Student: Let's begin with the surface the binder covers. The target is a GrpB family protein from Metabacillus mangrovi, possibly one domain of it. The covered face has a histidine-rich loop beside exposed aromatic rings, a rim of lysines and arginines, and a helical stretch with greasy and polar patches. The binder is a small helical protein. What is the evidence?

Tutor: No binding was measured for any of this: the structures and the effects are all computed.

Student: Then here are the two chains.
Target sequence: MGEAFVKIEKYQERWPREFEAEKKALSGALKEDILSIEHIGSTSVPGLAAKPILDIAAGVTDLRAAELYIGPLKEFGYEFVHHPHFPQRRFFRRGEWGAGTHHLHLYVYQSESWNNQILFRDYLRNNSDAMREYERLKVELARKYASDRTAYTEGKGPFVEGILAKAKNVWRTML
Starting binder: MESRAERIFRILDEGRATPEGRSAAASLIAYVLSNGNEVYFFQDSDGYDLIEQWYEAWSDDPEGREAIRARIRAALERQ

Structure prediction before any mutation:
């Protein structure tokens, strides 16, 4: 019962197109309760190698909306997964168990959790040296910890936190 | 008196009985191993994939349960 291998793919031009198609479908299904739908995570950063799983953030006014979304999202193949120890988000997944293709994260629009995703993405989009450093780190961790996803994830932690701290500092000085 | 690790393990074992409890157990594993830091843990969907693997290992395999216990103990020592 070992952990599955970590698989990183080179950046795929299809990822932004797949996101736009998904955003259109989600907007139609969830209507006016969604304030914003954003492509987040590594697949949202041009040129960045990533696991081929689309991360999508949907901003709402109240996370209780997730209960209303379960039915409509199920028609698109999304499953609600309850994570009670992380009350600042709600989570839906699409794809086969163990082989997900889409992850939908609900946050309160412009909450700290929402902003963290956007700032991380935008920083990497605007800082090619940081983006390449993150890519090198992920590739090296995937090689070093090929069958140890926990070690892979923990190894990324300091970099992710460091980038977010830098992104937050830039954000404060601009506003 | 029950240690923090022993309490976590008891909760994880009790959670196996129902779908709601299994979801809460998987969420607890993620919370402990991330030290509550959802930012890095859920960035790029890594944490969700780990929750699926950990939950299956905990539910279905005594060796998997022991491996998860070892990871939890190590995480608590670092906190």
């Amino acid at each position: 019962m070992g952990e599955a291998f970590v698989k990183i793919e080179k950046y795929q031009e299809r990822w932004p197109r797949e996101f736009e198609a998904e955003k259109k479908a989600l907007s139609g299904a969830l209507k006016e309760d969604i304030l914003s739908i954003e492509h987040i995570g590594s697949t949202s950063v041009p040129g960045l190698a990533a696991k081929p799983i689309l991360d999508i953030a949907a901003g709402v006014t109240d996370l209780r909306a997730a209960e209303l979304y379960i039915g409509p999202l199920k028609e698109f193949g999304y499953e609600f997964v309850h994570h009670p120890h992380f009350p600042q988000r709600r989570f839906f997944r699409r794809g086969e168990w163990g082989a997900g293709t889409h992850h939908l994260h609900l946050y309160v629009y412009q909450s700290e959790s929402w902003n963290n995703q956007i700032l991380f993405r935008d920083y990497l989009r605007n800082n090619s040296d940081a983006m390449r450093e993150y890519e090198r780190l992920k590739v090296e961790l995937a090689r070093k910890y090929a069958s140890d996803r926990t070690a892979y994830t923990e190894g990324k932690g300091p970099f992710v936190e460091g980038i977010l701290a830098k992104a937050k500092n830039v954000w404060r000085t601009m506003l | 008196m029950e240690s923090r690790a022993e309490r976590i393990f008891r909760i994880l074992d009790e959670g196996r009985a129902t779908p709601e409890g299994r979801s809460a157990a998987a969420s607890l594993i993620a919370y402990v191993l991330s030290n509550g830091n959802e930012v890095y843990f859920f960035q790029d969907s890594d944490g969700y994939d780990l929750i699926e693997q950990w939950y299956e290992a905990w539910s279905d395999d005594p060796e998997g349960r022991e491996a998860i216990r070892a990871r939890i103990r190590a995480a608590l020592e670092r906190q």

Student: The first mutant carries glutamine 53 to aspartate and glutamate 56 to histidine, both on the binder's helix 4. Gln53 only grazes the target's Arg149, and Glu56 has no steady contact. Would this double mutant hurt the binder's grip on the target?

Tutor: No, it is predicted to improve it, so both mutations enter the current lead. Asp53 now forms a salt bridge with the target's Arg149 and a hydrogen bond to its Trp97, while His56 packs against Trp97. Acid facing arginine and ring against ring probably suit this corner, though the pair doesn't show which mutation matters more.

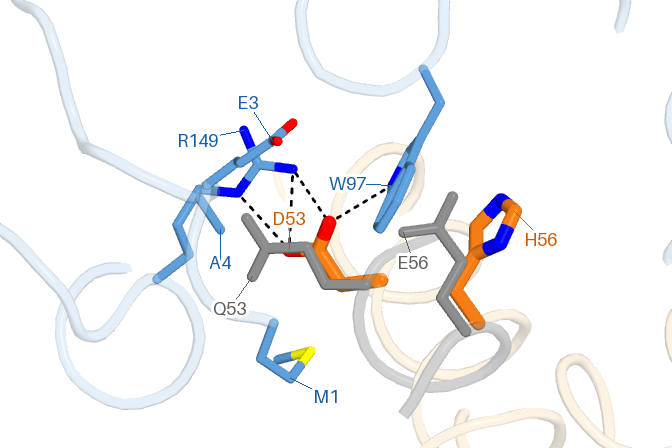
Close-up of glutamine 53 to aspartate and glutamate 56 to histidine near the target's Trp97 and Arg149, with old side chains gray, new ones orange and target residues blue. Throughout, dashed lines are the polar contacts of just the one model drawn; the text follows the consensus of the predictions, so the two can differ.

Student: Next, histidine 56 to aspartate, alone. In the current lead, His56 packs on the target's Trp97. After this mutation, does the binder bind the target more or less avidly?

Tutor: Less avidly, by prediction, so His56 stays. Asp56 hardly reaches Trp97. The likely reason is that a small charged side chain is a poor partner for a large aromatic ring.

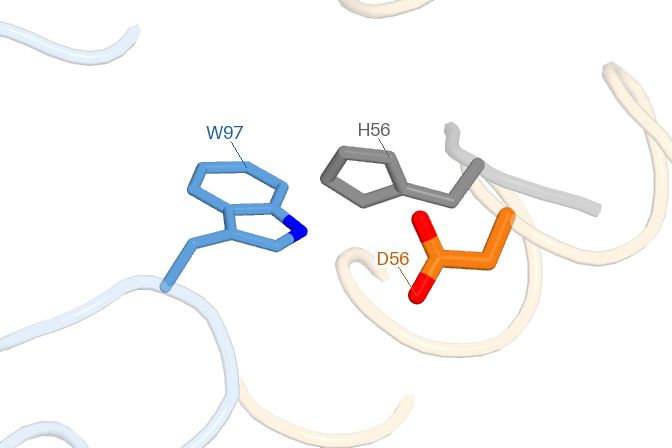
Close-up of histidine 56 to aspartate beside the target's Trp97.

Student: Now phenylalanine 41 to leucine on helix 3, with glutamine 43 to isoleucine in the loop after it. Phe41 makes only slight contact with the target's Thr153 and Glu154. Gln43 lies against Asn116, Gln117, Phe120 and Val160, and hydrogen-bonds to Gln117 and the backbone of Asn116. With this mutant, does the binder become less sticky toward the target?

Tutor: No, it is predicted to become stickier, and both mutations join the current lead. Leu41 packs on the target's Phe86. Ile43 gives up Gln43's hydrogen bonds but keeps all four packing contacts. Greasy side chains probably fit well beside Phe86, Phe120 and Val160, but the two mutations can't be credited separately.

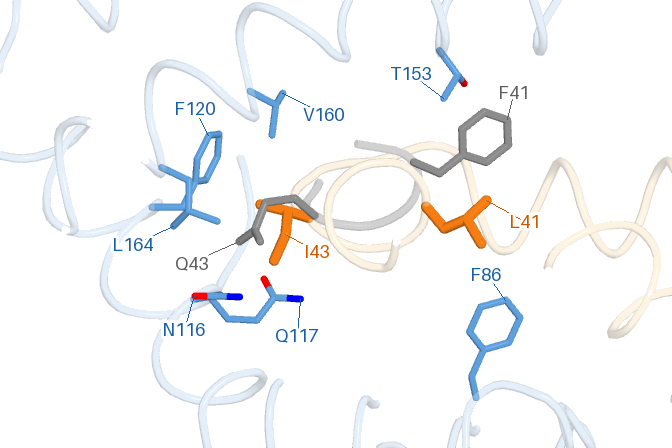
Close-up of phenylalanine 41 to leucine and glutamine 43 to isoleucine, with the target's Phe86, Asn116, Gln117, Phe120 and Val160 among the residues drawn.

Student: Then alanine 24 to glutamate on helix 2, with phenylalanine 42 to glutamate on helix 3. Ala24 packs on the target's Pro84. Phe42 packs on Phe86 and Arg89, and its backbone hydrogen-bonds to Gln117. Give me a call: keep, cut, or indifferent?

Tutor: Cut; binding is predicted to worsen greatly, and the current lead stands. Glu24 still touches Pro84. Glu42 stays on Arg89 and gains packing and a hydrogen bond with the target's Tyr107, but loses Phe86 and the backbone bond to Gln117. Replacing a ring with a charged chain beside Phe86 is a plausible cause, though the mutations came together.

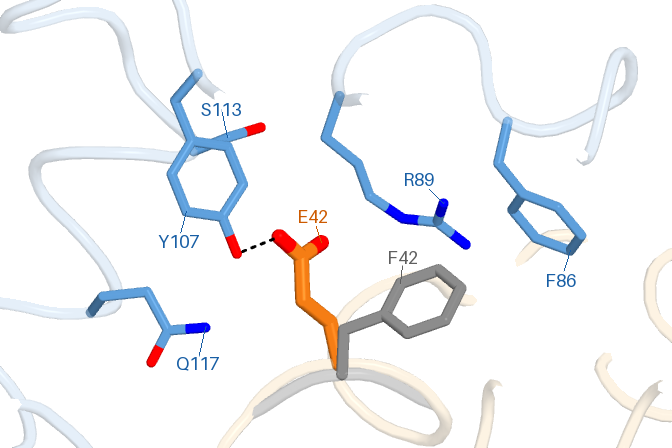
Close-up of phenylalanine 42 to glutamate near the target's Phe86, Arg89, Tyr107, Ser113 and Gln117.

Student: Alanine 24 again, this time to isoleucine, along with serine 34 to glycine near the end of helix 2. Ala24 packs on the target's Pro84; Ser34 just brushes Phe86. Characterise the effect on binding to the target.

Tutor: Neutral: predicted binding is about unaltered, and neither mutation is carried forward. Ile24 meets Pro84 and His85 only lightly, and Gly34 has no steady contact. The extra bulk at 24 seems to find little to press against.

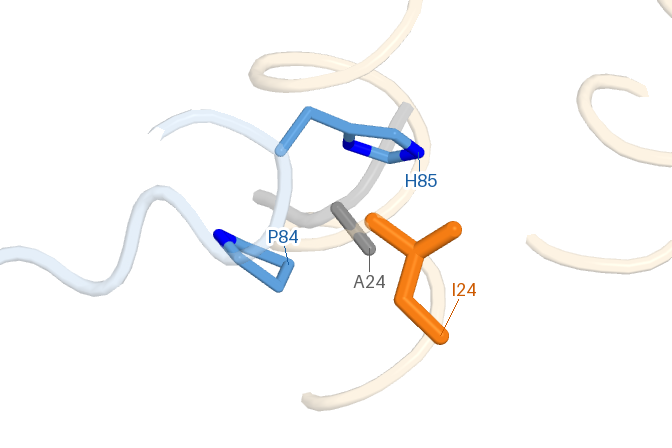
Close-up of alanine 24 to isoleucine near the target's Pro84 and His85.

Student: Next, serine 23 to leucine on helix 2 and tyrosine 48 to phenylalanine at the start of helix 4. Ser23 barely meets the target's His82. Tyr48 packs on His83, Phe91 and His103. Would this mutant hurt the binder's grip on the target?

Tutor: No, binding should hold about steady in the predictions; the current lead is unchanged. Leu23 packs on the target's Val81 and His82. Phe48 keeps Phe91 and His103, trades His83 for Arg89 and His105, and remains an aromatic ring. That similarity may explain the flat result, although two offsetting effects can't be excluded.

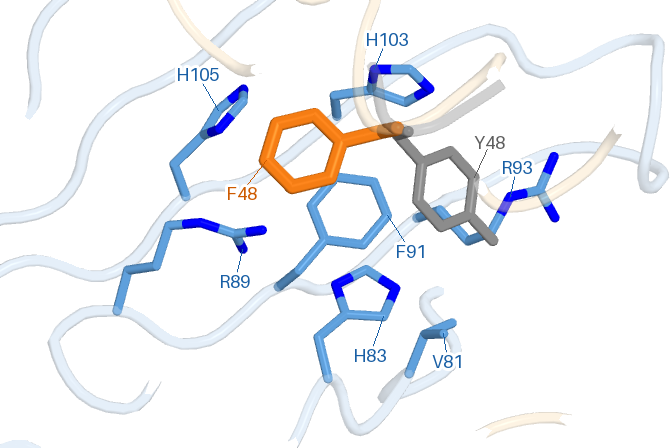
Close-up of tyrosine 48 to phenylalanine, with the target's His83, Arg89, Phe91, His103 and His105 among the residues drawn.

Student: Now phenylalanine 42 to glycine, with arginine 71 to histidine on helix 5. Phe42 packs on the target's Phe86 and Arg89, and Arg71 packs on Thr150. After these mutations, does the binder bind the target more or less avidly?

Tutor: Much less avidly, it is predicted, so both are dropped. His71 still packs on Thr150. Gly42 keeps the backbone hydrogen bond to Gln117 but has no side chain to cover Phe86 and Arg89. That missing ring is the likelier cause, though not an isolated one.

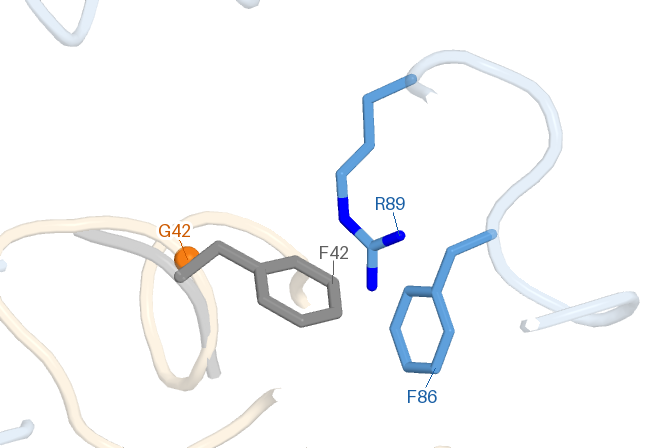
Close-up of phenylalanine 42 to glycine near the target's Phe86 and Arg89.

Student: What about phenylalanine 42 to tyrosine, with aspartate 44 to asparagine in the loop? Phe42 has the same contacts as before. Asp44 forms a salt bridge with the target's Lys138, hydrogen-bonds to Ser42 and Tyr134, and packs around Gly41 and Phe120, although the target's like-charged Asp55 is close. Does the binder become less sticky toward the target?

Tutor: Yes, far less sticky, according to the predictions; the current lead stays. Tyr42 holds Arg89 and reaches Ser113 but loses Phe86. Asn44 merely grazes Tyr134. Asparagine has no charge to pair with Lys138, which probably hurts, but the share due to each mutation is unknown.

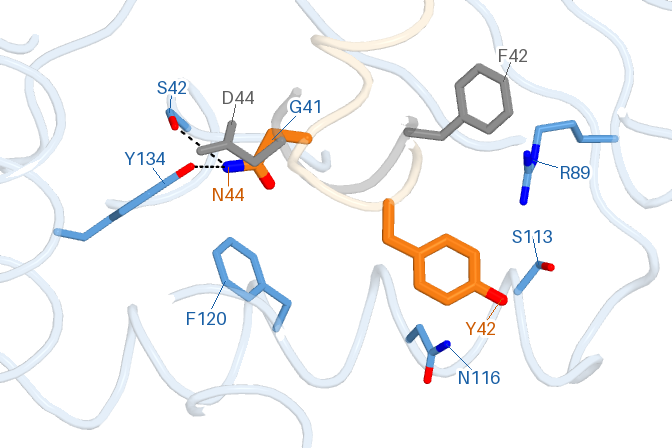
Close-up of phenylalanine 42 to tyrosine and aspartate 44 to asparagine, with the target's Ser42, Arg89, Ser113, Phe120 and Tyr134 among the residues drawn.

Student: A single mutation next: leucine 50 to methionine on helix 4. Leu50 packs on the target's Arg149, Thr150 and Thr153. Keep, cut, or indifferent?

Tutor: Indifferent; predicted binding is about flat, and Leu50 stays in the current lead. Met50 packs on the same three residues. Both side chains are greasy and similar in size, which probably accounts for it.

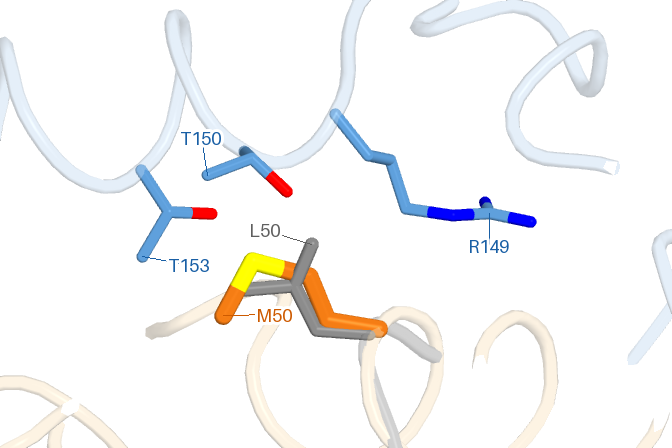
Close-up of leucine 50 to methionine near the target's Arg149, Thr150 and Thr153.

Student: Now two acids: tyrosine 31 to aspartate on helix 2 and leucine 41 to aspartate on helix 3. Tyr31 packs on the target's His85 and Phe86, and Leu41 packs on Phe86. Characterise the effect on binding to the target.

Tutor: Unfavourable: binding is predicted to suffer badly, and neither mutation is kept. The whole binder shifts on the target. Asp31 hydrogen-bonds to His85 but leaves Phe86; Asp41 still touches Phe86 and forms a salt bridge with Arg89. Putting two charges where greasy surface met Phe86 is probably costly, but the pair can't be split.

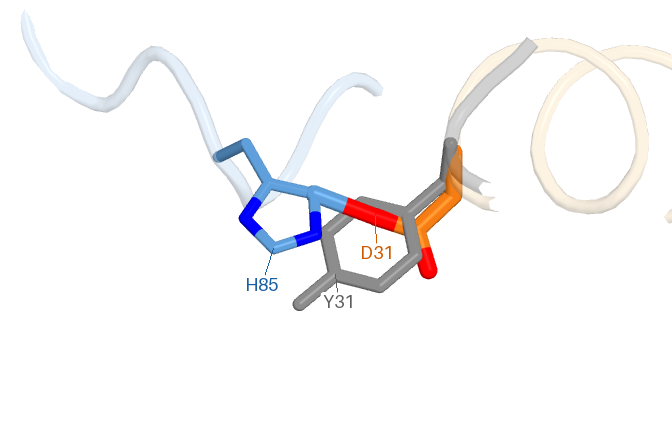
Close-up of tyrosine 31 to aspartate near the target's His85, with the old binder laid onto the new pose.

Student: Then leucine 28 to threonine on helix 2 and aspartate 44 to tryptophan in the loop. Leu28 packs on the target's His85 and bonds to it through its backbone. Asp44 has its salt bridge with Lys138 and its hydrogen bonds to Ser42 and Tyr134. Would this mutant hurt the binder's grip on the target?

Tutor: Yes, it is predicted to weaken binding greatly, so the current lead holds. Thr28 keeps a hydrogen bond to His85 but not the packing. Trp44 packs widely, on Val45, Phe120 and Leu124 among others, yet loses the salt bridge with Lys138. More contact evidently doesn't compensate here; the lost charge may be part of the reason.

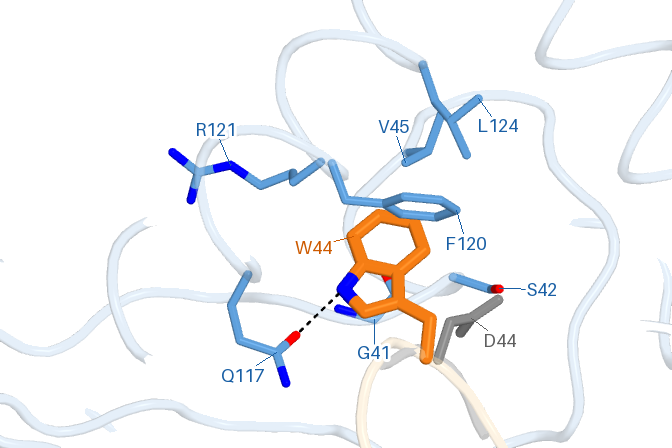
Close-up of aspartate 44 to tryptophan, with the target's Ser42, Val45, Gln117, Phe120 and Leu124 among the residues drawn.

Student: Next, serine 27 to asparagine on helix 2 and aspartate 46 to tyrosine in the loop. Ser27 packs on the target's His83, Pro84 and His85, and hydrogen-bonds to His85. Asp46 forms a salt bridge with Lys51 and packs on Arg149 and Tyr152. After these mutations, does the binder bind more or less avidly?

Tutor: Far less avidly, in the predictions, and both are left out. Asn27 loses His85 altogether, and neighbouring Leu28 loses it too. Tyr46 gains Val6 and a hydrogen bond to the backbone of Lys7, but has no charge for Lys51. Those losses probably outweigh the gains, with the blame undivided.

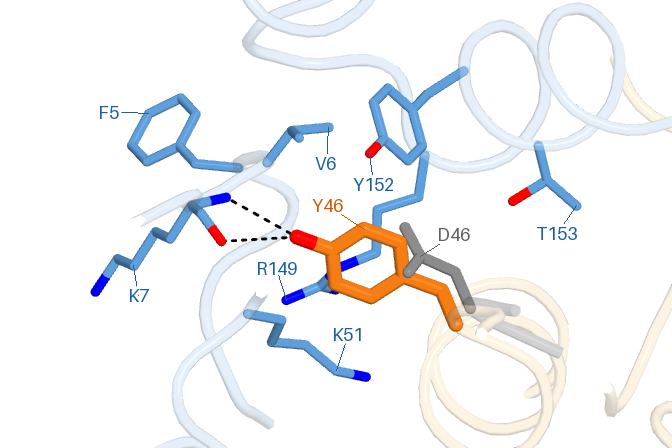
Close-up of aspartate 46 to tyrosine, with the target's Val6, Lys7, Lys51, Arg149 and Tyr152 among the residues drawn.

Student: Back to leucine 50, now to serine, by itself. Leu50 rests on the target's Arg149, Thr150 and Thr153. Does the binder become less sticky toward the target?

Tutor: Yes, less sticky, the predictions say, so Leu50 remains. Ser50 packs only on Thr150 and hydrogen-bonds to Thr153. It is probably too small and polar to replace the greasy cover that leucine and methionine both provide.

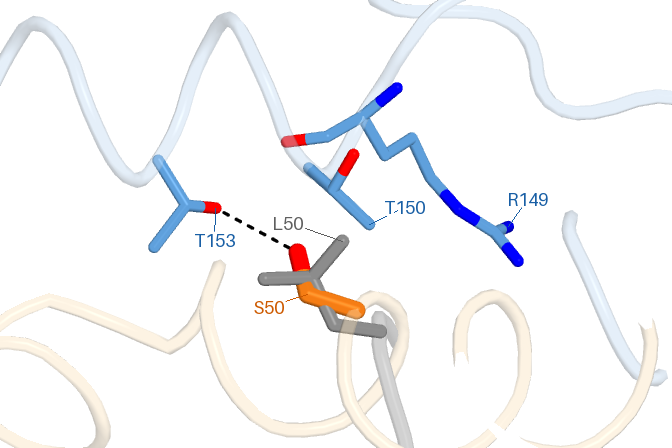
Close-up of leucine 50 to serine near the target's Arg149, Thr150 and Thr153.

Student: Now tyrosine 48 to proline, alone, at the start of helix 4. Tyr48 packs on the target's His83, Phe91 and His103. Keep, cut, or indifferent?

Tutor: Keep; binding is predicted to improve, and Pro48 enters the current lead. Pro48 still packs on Phe91 and His103 but gives up His83. Nearby, Asp49 loses its salt bridge with Lys51 and gains contacts with Trp97 and the backbone of Gly98. Those gains may outweigh the losses, though the contacts alone don't settle it.

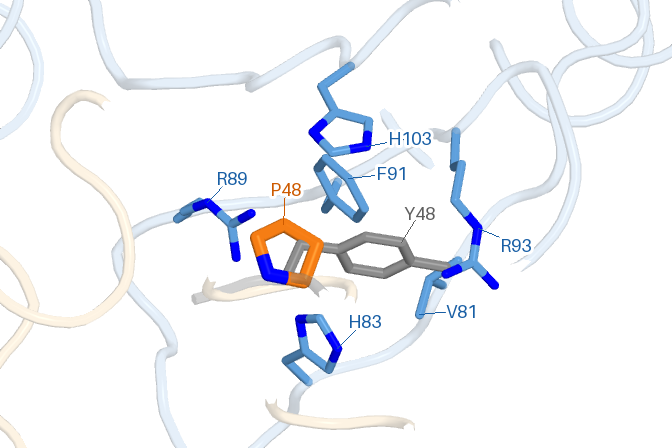
Close-up of tyrosine 48 to proline, with the target's His83, Phe91, Arg93 and His103 among the residues drawn.

Student: Then proline 48 back to tyrosine, with aspartate 53 to glutamate. Pro48 packs on Phe91 and His103; Asp53 pairs with Arg149 and hydrogen-bonds to Trp97. Characterise the effect on binding to the target.

Tutor: Unfavourable: predicted binding suffers, and the current lead is kept. Tyr48 regains His83. Glu53 keeps the salt bridge with Arg149 but loses Trp97, as does Asp49. Weaker hold on Trp97 is a reasonable suspect, with the two mutations unseparated.

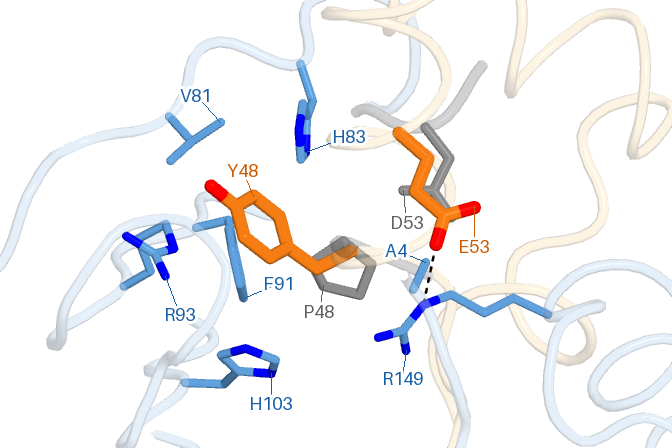
Close-up of proline 48 to tyrosine and aspartate 53 to glutamate, with the target's His83, Phe91, His103 and Arg149 among the residues drawn.

Student: So which design comes out on top?

Tutor: The current lead, with Leu41, Ile43, Pro48, Asp53 and His56. It is predicted to bind far better than the starting design.
Final binder: MESRAERIFRILDEGRATPEGRSAAASLIAYVLSNGNEVYLFIDSDGPDLIEDWYHAWSDDPEGREAIRARIRAALERQ

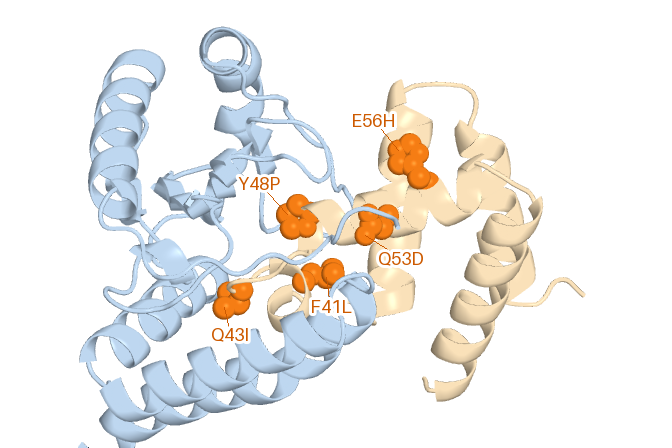
The whole final complex, with the target pale blue, the binder pale orange and the side chains that differ from the start shown as orange spheres.

Student: What does this target want from a binder?

Tutor: The predictions favor a greasy centre with well-placed acids around it. Against the target's Phe86, they favor phenylalanine at 42: glutamate, glycine and tyrosine all came with large predicted losses, though always beside a second mutation. Leu41 and Ile43 suit the neighbouring greasy surface as a pair. At 50, leucine or methionine serves and serine falls short, a cleaner lesson because each was tried alone.

Student: And the charged and polar positions?

Tutor: Keep aspartate at 44, near Lys138, and at 46, near Lys51; uncharged replacements fared badly, but never alone. Asp53 answers Arg149 and Trp97, and His56 covers Trp97 better than aspartate does. Ser27 and Leu28 hold His85, and changing either coincided with a large loss. At 48, proline is favored over tyrosine, for reasons that remain uncertain. Above all, avoid putting acids against Phe86, or trading a charge that has a partner for mere bulk.